# Mutating an antibody Fv against a helix-turn-helix protein

The target is a helix-turn-helix domain-containing protein from Enterobacterales, or possibly one domain of it.

Target sequence: MVNNRSFVERFSIKINDIRVEKNLTIEQLADLASVHRTTIGLIIRNERSPSLQMAKQITDALGIHLSEIIAQIEVEIEIDKGID

Starting Fv: VH: QVQLVQSGAEVKKPGSSVKVSCKASGGISVKRLISWVRQAPGQGLEWMGWIFPAIGSINYAQKFQGRVIITADESSNTAYMELNSLKSEDTAVYYCAKLRRKEVEEKGKEVEKLEEIWGQGTMVTVSS VL: DIVLTQTPLSLPVSLGDQASISCRSSQSSPSKYSFGVLHWYLQKPGQSPKLLIYKTSNRASGVPDRFSGSGSGTDFTLKISRVEAEDLGVYFCSQYSNSLTLTFGAGTKLELK

Structure prediction before any mutation:
């Protein structure tokens, strides 16, 4: 069976990969995004879905547009699942 | 039948441009992700880029950035790849390709599998 | 950019042999959840490439079960349990990067001894 990662799971993976690339701790990202450290930890572990507002704050803190992250996720889904 | 049909072979001079078409039919759409790959004679496969028109997303291989333009025309269900400033090393077969999800029966159950539809290829020869 | 290194570049076999083809990715595994799993293609002379294995181990539609893929991290393998004449040709691995660019290996030619 093909890997069936949810949209939100893919978001969590992408923001965490960017955080690691930029050498940011979870606490530093939380500070930059004005989001509580515990909440960032939960989102990264895919234990909590971010609100649209929170997703925007996180991606702004990472220096990337939310729209670019969303587009990447949609491309990933297309590559993984194809469309009839 | 599901297919990608490409335009015919072309012979070009160095410094010119080529635009290869890729028409989708049989229920597949150029609004979804389409990739372009080329293969020089006797050589391996080289990814050039993809386009996903439905979301307005395009990605080009760094080697071709600035020389390649990938577009799609939804009304004709046709994608295009244009390569500018042609050089002899651009002599290759150019392919379009598209992923397709296919439900197949396996052990009495419906299972989703991927297939990839490739165009027949377009030979572009660049010579003086 | 990812570099995919295939070995061997040429693999002579007899029909009925088991064949094994290796693909090593320069992309470190930054996270087990990151996008970037590996695909395998077969190209026969005069034909377009055909997808055999996607996402490391999944057989594409219509691909016989004598083909299997495995691997993790940077090391991936395609195995053919019993080579048939229709399996001859050039095998390519490919991988999407985390930035969704695509790379192909140089190819492995499976050919008769």
């Amino acid at each position: 069976m093909v890997n069936n990662r949810s949209f939100v799971e893919r978001f969590s993976i992408k923001i965490n990969d960017i955080r690691v690339e930029k050498n940011l701790t979870i606490e530093q990202l939380a500070d930059l995004a004005s989001v509580h450290r515990t909440t960032i930890g939960l989102i990264i572990r895919n234990e909590r879905s971010p609100s649209l507002q929170m997703a925007k704050q996180i991606t702004d803190a990472l220096g990337i547009h939310l729209s670019e992250i969303i587009a990447q996720i949609e491309v990933e889904i297309e590559i993984d699942k194809g469309i009839d | 039948q599901v297919q990608l049909v490409q335009s015919g072979a072309e012979v070009k001079k160095p410094g010119s441009s080529v635009k290869v078409s890729c028409k989708a039919s049989g229920g597949i759409s150029v609004k979804r992700l389409i990739s372009w790959v080329r293969q020089a004679p006797g050589q391996g496969l080289e990814w050039m880029g993809w386009i996903f028109p439905a979301i307005g997303s395009i990605n080009y291989a760094q080697k071709f950035q600035g020389r390649v333009i990938i577009t799609a025309d939804e009304s004709s269900n046709t994608a295009y790849m244009e390569l500018n400033s042609l050089k002899s090393e651009d002599t290759a077969v150019y392919y379009c390709a598209k992923l397709r999800r296919k439900e197949v029966e396996e052990k009495g159950k419906e299972v989703e599998k991927l297939e990839e539809i490739w165009g027949q290829g377009t030979m572009v020869t660049v010579s003086s | 950019d990812i570099v995919l290194t295939q070995t061997p570049l040429s693999l002579p076999v007899s029909l009925g042999d088991q064949a094994s083809i290796s693909c090593r990715s320069s992309q470190s595994s930054p996270s087990k959840y990151s996008f970037g799993v590996l695909h395998w293609y077969l190209q026969k002379p005069g034909q377009s490439p055909k997808l055999l294995i996607y996402k490391t181990s999944n057989r594409a539609s219509g691909v016989p079960d004598r083909f299997s893929g495995s691997g993790s991290g940077t090391d991936f393998t395609l195995k053919i349990s019993r080579v048939e004449a229709e399996d001859l040709g050039v095998y390519f691995c490919s991988q999407y990067s985390n930035s969704l660019t695509l790379t192909f290996g140089a190819g492995t030619k499976l050919e008769l001894k």

The site spans two helical stretches, R10 to E21 and A71 to K81, plus loop residues R5 and G82 to D84. Antibody residues are marked HC (heavy chain) or LC (light chain) and numbered sequentially along each chain; unmarked residues are the target's.

All structures and outcomes here are computed, with a model's score standing in for measurement. Each mutant is made from, and compared with, the incumbent, the best design so far.

## HC R101S, LC L100F

HC R101S with LC L100F is about level by the score, so neither is kept. HC S101 exchanges packing against K81 for hydrogen bonds to the K81 and G82 backbone. LC F100 extends leucine's contacts to I79, and HC R100 gains a salt bridge with D84, all without evident benefit.

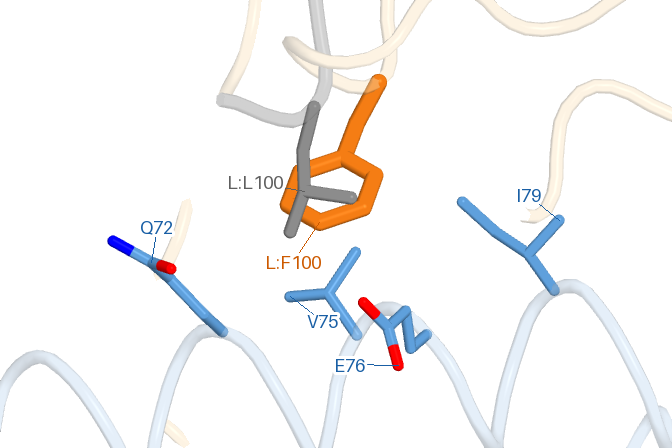
LC L100F beside Q72, V75, E76 and I79, with the old side chain gray, the new orange and target residues blue. These views use one predicted model apiece and draw its polar contacts as dashes; the description keeps to bonds found in a majority of the models.

## HC R32N, HC F52R

The HC R32N, HC F52R mutant is a poorer predicted binder. The salt bridge to E78 moves to HC R52, but both positions lose their packing, including phenylalanine's against V75. Charge pairing alone apparently cannot replace that fit.

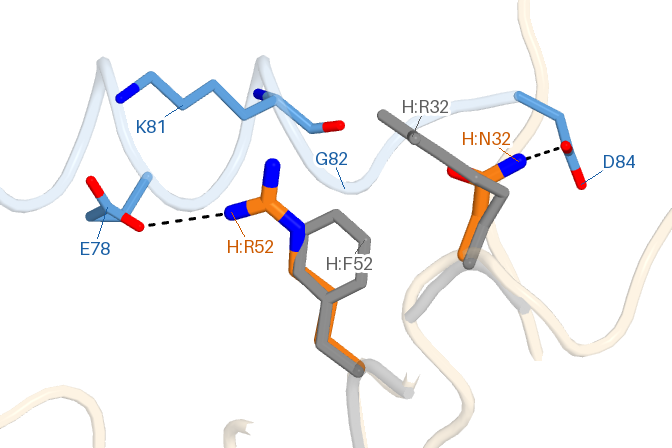
HC F52R and HC R32N near E78, K81, G82 and D84, with the old binder overlaid on the new pose.

## HC R101Q, LC S29P

Combining HC R101Q and LC S29P is computed to be favorable, giving a new incumbent. HC Q101 only grazes K81 to I83. LC P29 makes no lasting contact, but LC P30 now rests on D17 and E21, and LC N98 hydrogen-bonds to D17. Proline may shape CDR-L1 helpfully, though neither mutation is tested alone.

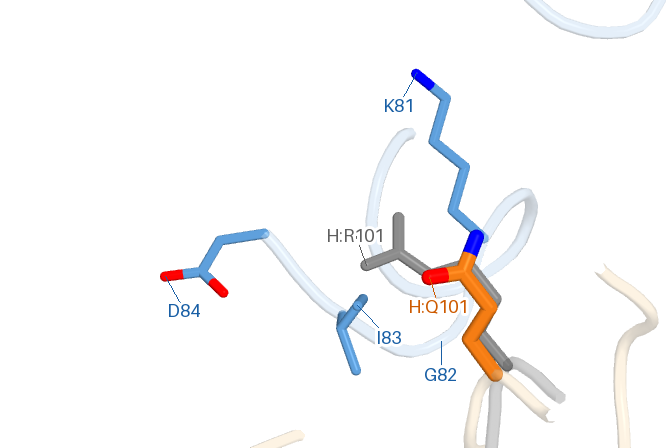
HC R101Q beside K81, G82, I83 and D84.

## HC F52L, LC S34R, LC N58T

HC F52L, LC S34R and LC N58T give a far poorer predicted binder. HC L52 still meets V75 and E78, and LC T58 loses only a glancing contact. LC R34 trades the D17 hydrogen bond for a D80 salt bridge near positively charged R10, while LC P30 and HC L114 lose their packing. Repulsion and loop displacement may both contribute.

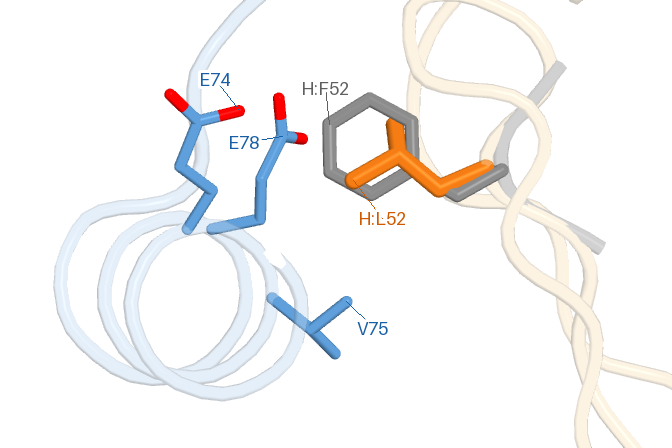
HC F52L with E74, V75 and E78.

## HC Q101E, LC G36N

By the score, HC Q101E with LC G36N is far inferior. HC E101 lies against K81, and LC N36 brushes V2. Despite new contacts elsewhere, LC P30 leaves D17 and E21 and LC S34 loses its D17 hydrogen bond, which plausibly outweighs the gains.

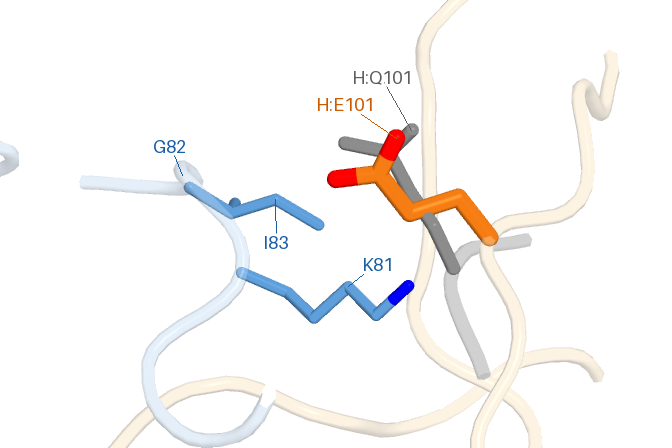
HC Q101E near K81, G82 and I83.

## LC N58S, LC Y96H

LC N58S plus LC Y96H is computed to be strongly unfavorable. Previously, LC Y96 packed against I79 while LC N58 only skimmed M1. Smaller, more polar histidine may suit I79 poorly, but the mutant's placement is too uncertain to tell.

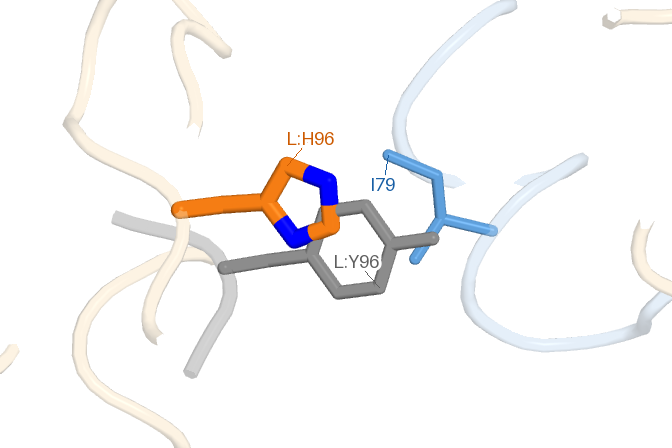
LC Y96H and target I79.

## LC F35L, LC N98F, LC L100K

With LC F35L, LC N98F and LC L100K, the Fv is a much poorer predicted binder. The original residues covered E76 and I79, hydrogen-bonded to D17, and met Q72 and V75, respectively. No reliable pose emerges to show which change matters.

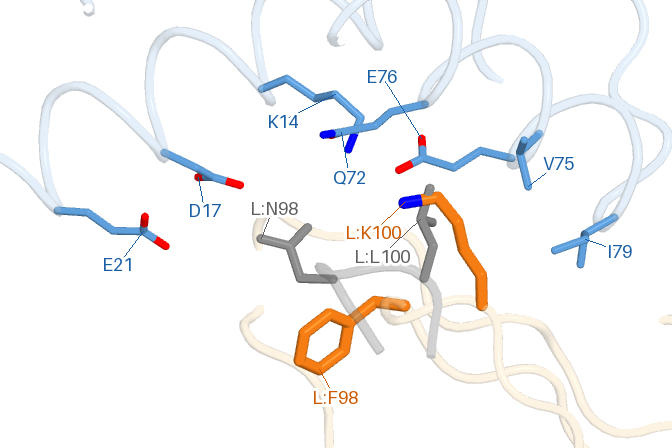
LC L100K and LC N98F with K14, D17, E21, Q72, V75, E76 and I79.

## LC S31A, LC Y96W

The LC S31A, LC Y96W mutant is inferior by the score. Tryptophan keeps the I79 contact, while alanine loses serine's faint touch on D17. LC P30 also disengages, and LC Y33 loses its backbone hydrogen bond to R5, suggesting that one or both mutations shift CDR-L1.

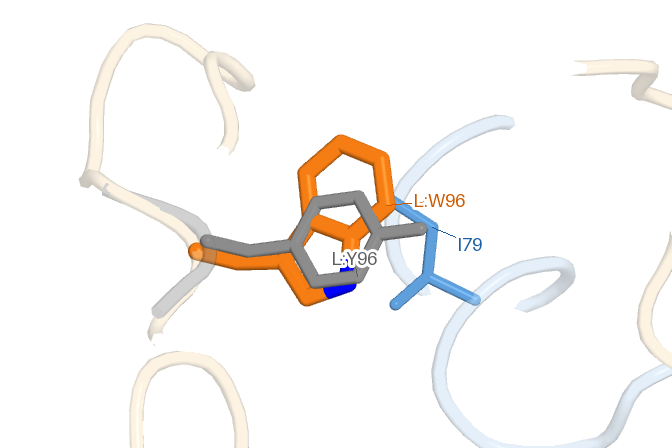
LC Y96W beside I79.

## HC I28V, HC A54E, LC L38F

HC I28V, HC A54E and LC L38F make a better predicted binder, and all three carry forward. None of these positions holds a steady target contact before or after. However, LC V37 now packs against I79 and LC N98 hydrogen-bonds to E21, so the benefit is probably indirect.

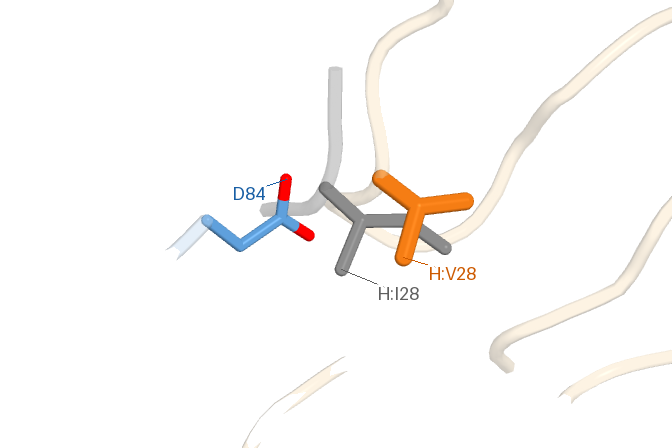
HC I28V and target D84.

## LC Y33L, LC L100R

Pairing LC Y33L with LC L100R is computed to be unfavorable. LC L33 preserves the R5 and I13 contacts. LC R100 keeps Q72 and forms a salt bridge with E68, but gives up V75 and E76. The charge pair may not repay the lost packing.

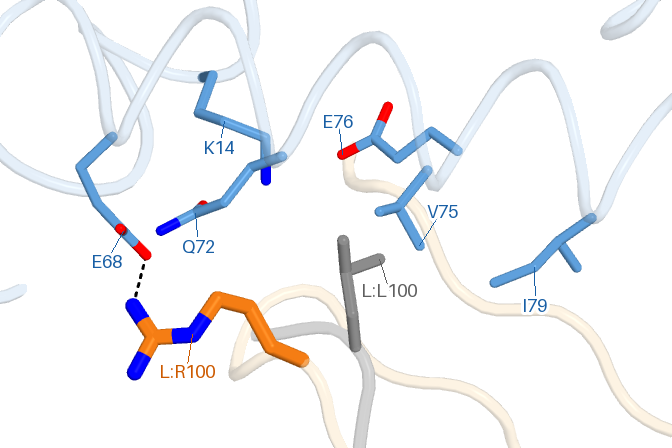
LC L100R with K14, E68, Q72, V75, E76 and I79.

## LC P30E, LC Y33N, LC V37N

Together, LC P30E, LC Y33N and LC V37N yield a poorer predicted binder. LC E30 abandons D17, V20 and E21, perhaps repelled by the two acids, and LC N33 releases R5 and I13. LC N37 swaps I79 packing for a hydrogen bond to D80. New polar contacts seem inadequate replacements for buried nonpolar surface.

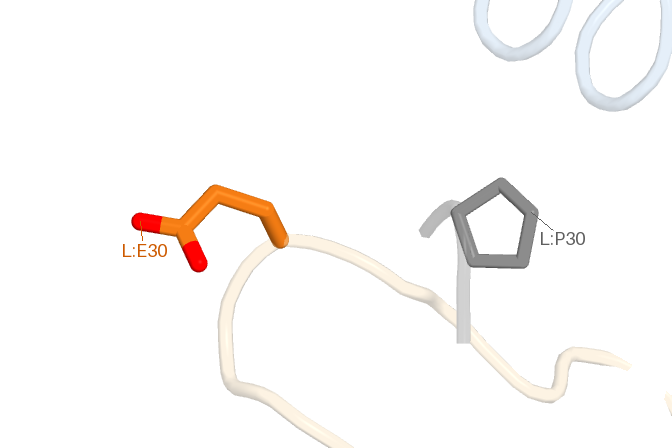
LC P30E, with the old binder overlaid on the new pose and no target residue near enough to draw.

## LC G36T, LC K55S

LC G36T with LC K55S is superior by the score and becomes the incumbent. Neither new residue steadily contacts the target. Lysine's packing and hydrogen bond at D80 disappear, and LC F35 now lies against that residue. Shortening the lysine may make room for the ring, though threonine could also reshape the loop.

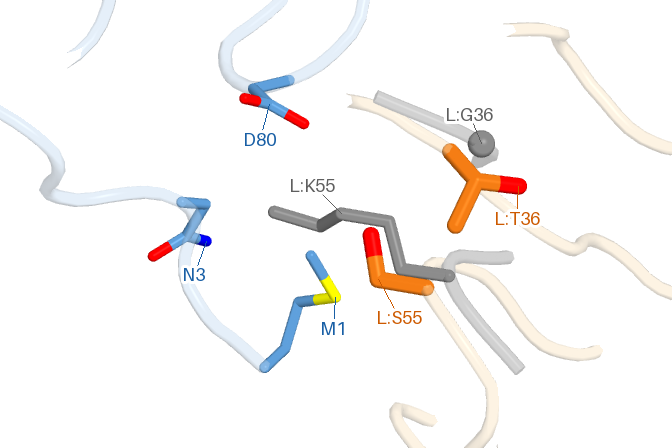
LC K55S and LC G36T with M1, N3 and D80.

## HC R32K, LC S34G

HC R32K and LC S34G together are computed to be highly unfavorable. HC K32 still touches E78, but without the salt bridge. LC G34 loses its hydrogen bond to D17, and although LC S31 supplies one, LC P30 comes off the helix. Glycine's flexibility may loosen the loop.

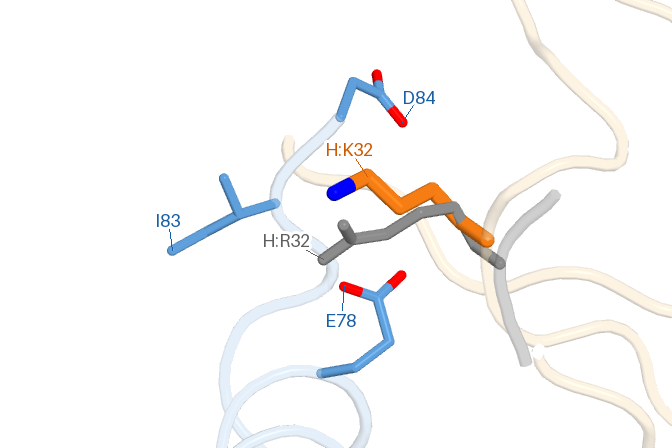
HC R32K near E78, I83 and D84.

## LC S34F, LC F35M

The LC S34F, LC F35M mutant is a far poorer predicted binder. LC F34 has no hydroxyl to offer D17, and LC M35 retains none of the ring's packing on E76, I79 and D80. LC P30 detaches too, so the loop appears to lose its fit against both helices.

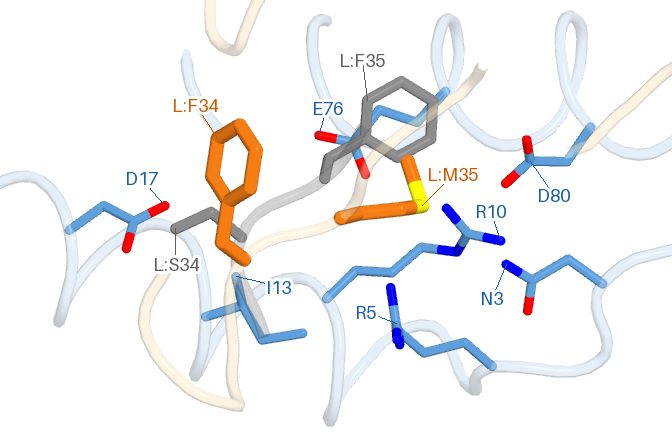
LC F35M and LC S34F with N3, R5, R10, I13, D17, E76 and D80.

## LC Y33L, LC V37I, LC L100F

Introducing LC Y33L, LC V37I and LC L100F leaves the Fv far inferior by the score. LC L33 now only grazes R5 and I13. LC I37 keeps I79 and LC F100 reaches it, but LC F35 loses it, possibly through crowding. HC I55 and HC Q101 also lose contacts with A71 and G82, respectively.

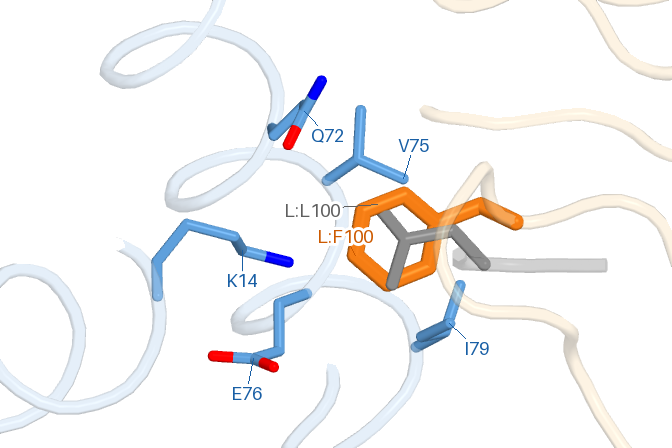
LC L100F with K14, Q72, V75, E76 and I79.

## HC V28M, LC F35Y, LC Y96S

HC V28M, LC F35Y and LC Y96S are jointly computed to be very unfavorable. HC V28 scarcely reached D84, whereas both LC rings packed against I79. Removing one ring and adding a hydroxyl to the other may spoil that cluster, but the pose is too uncertain to confirm this.

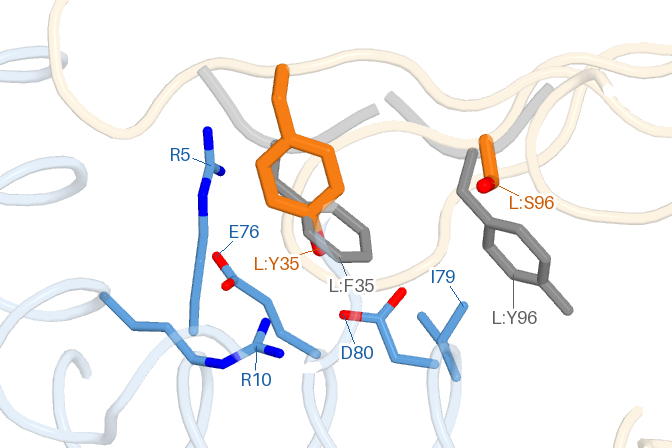
LC F35Y and LC Y96S near R5, R10, E76, I79 and D80, with the mutant overlaid on the incumbent's pose.

## The final design and what the target wants

The best design is the incumbent reached with LC G36T and LC K55S. It also carries HC I28V, HC A54E, HC R101Q, LC S29P and LC L38F. It is a far better predicted binder than the start, with a confidently modelled interface.

Final Fv: VH: QVQLVQSGAEVKKPGSSVKVSCKASGGVSVKRLISWVRQAPGQGLEWMGWIFPEIGSINYAQKFQGRVIITADESSNTAYMELNSLKSEDTAVYYCAKLRQKEVEEKGKEVEKLEEIWGQGTMVTVSS VL: DIVLTQTPLSLPVSLGDQASISCRSSQSPPSKYSFTVFHWYLQKPGQSPKLLIYSTSNRASGVPDRFSGSGSGTDFTLKISRVEAEDLGVYFCSQYSNSLTLTFGAGTKLELK

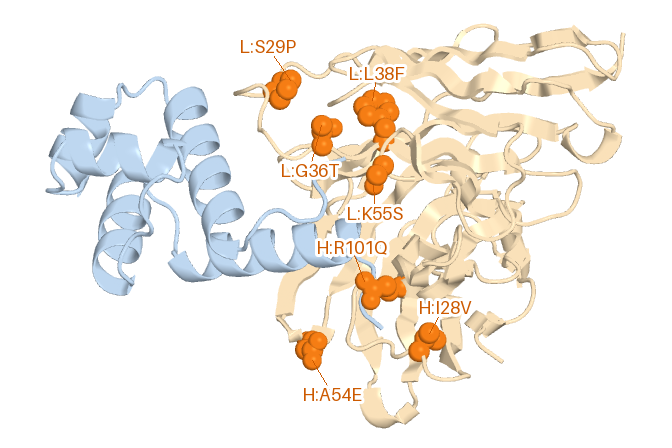
The final complex, with the target pale blue, the binder pale orange and side chains that differ from the start as orange spheres.

The predictions favor aromatic and aliphatic cover for V75 and I79. HC W50, HC F52 and LC L100 surround V75, while HC L99, LC F35, LC V37 and LC Y96 surround I79. Alongside them, arginine at HC 32 both packs and pairs with E78, and HC Q101 hydrogen-bonds to the K81 and G82 backbone.

On the other helix, they favor LC P30 against D17, V20 and E21, LC Y33 against I13, and small hydrogen-bonding side chains, LC S34 and LC N98, at D17. The gains come from combinations whose new residues make little direct contact, apparently by positioning their neighbors.

The predictions argue against trading packing for salt bridges, crowding or stripping the I79 cluster, and dislodging LC P30. Because every mutant combines mutations, these single-position preferences remain inferences.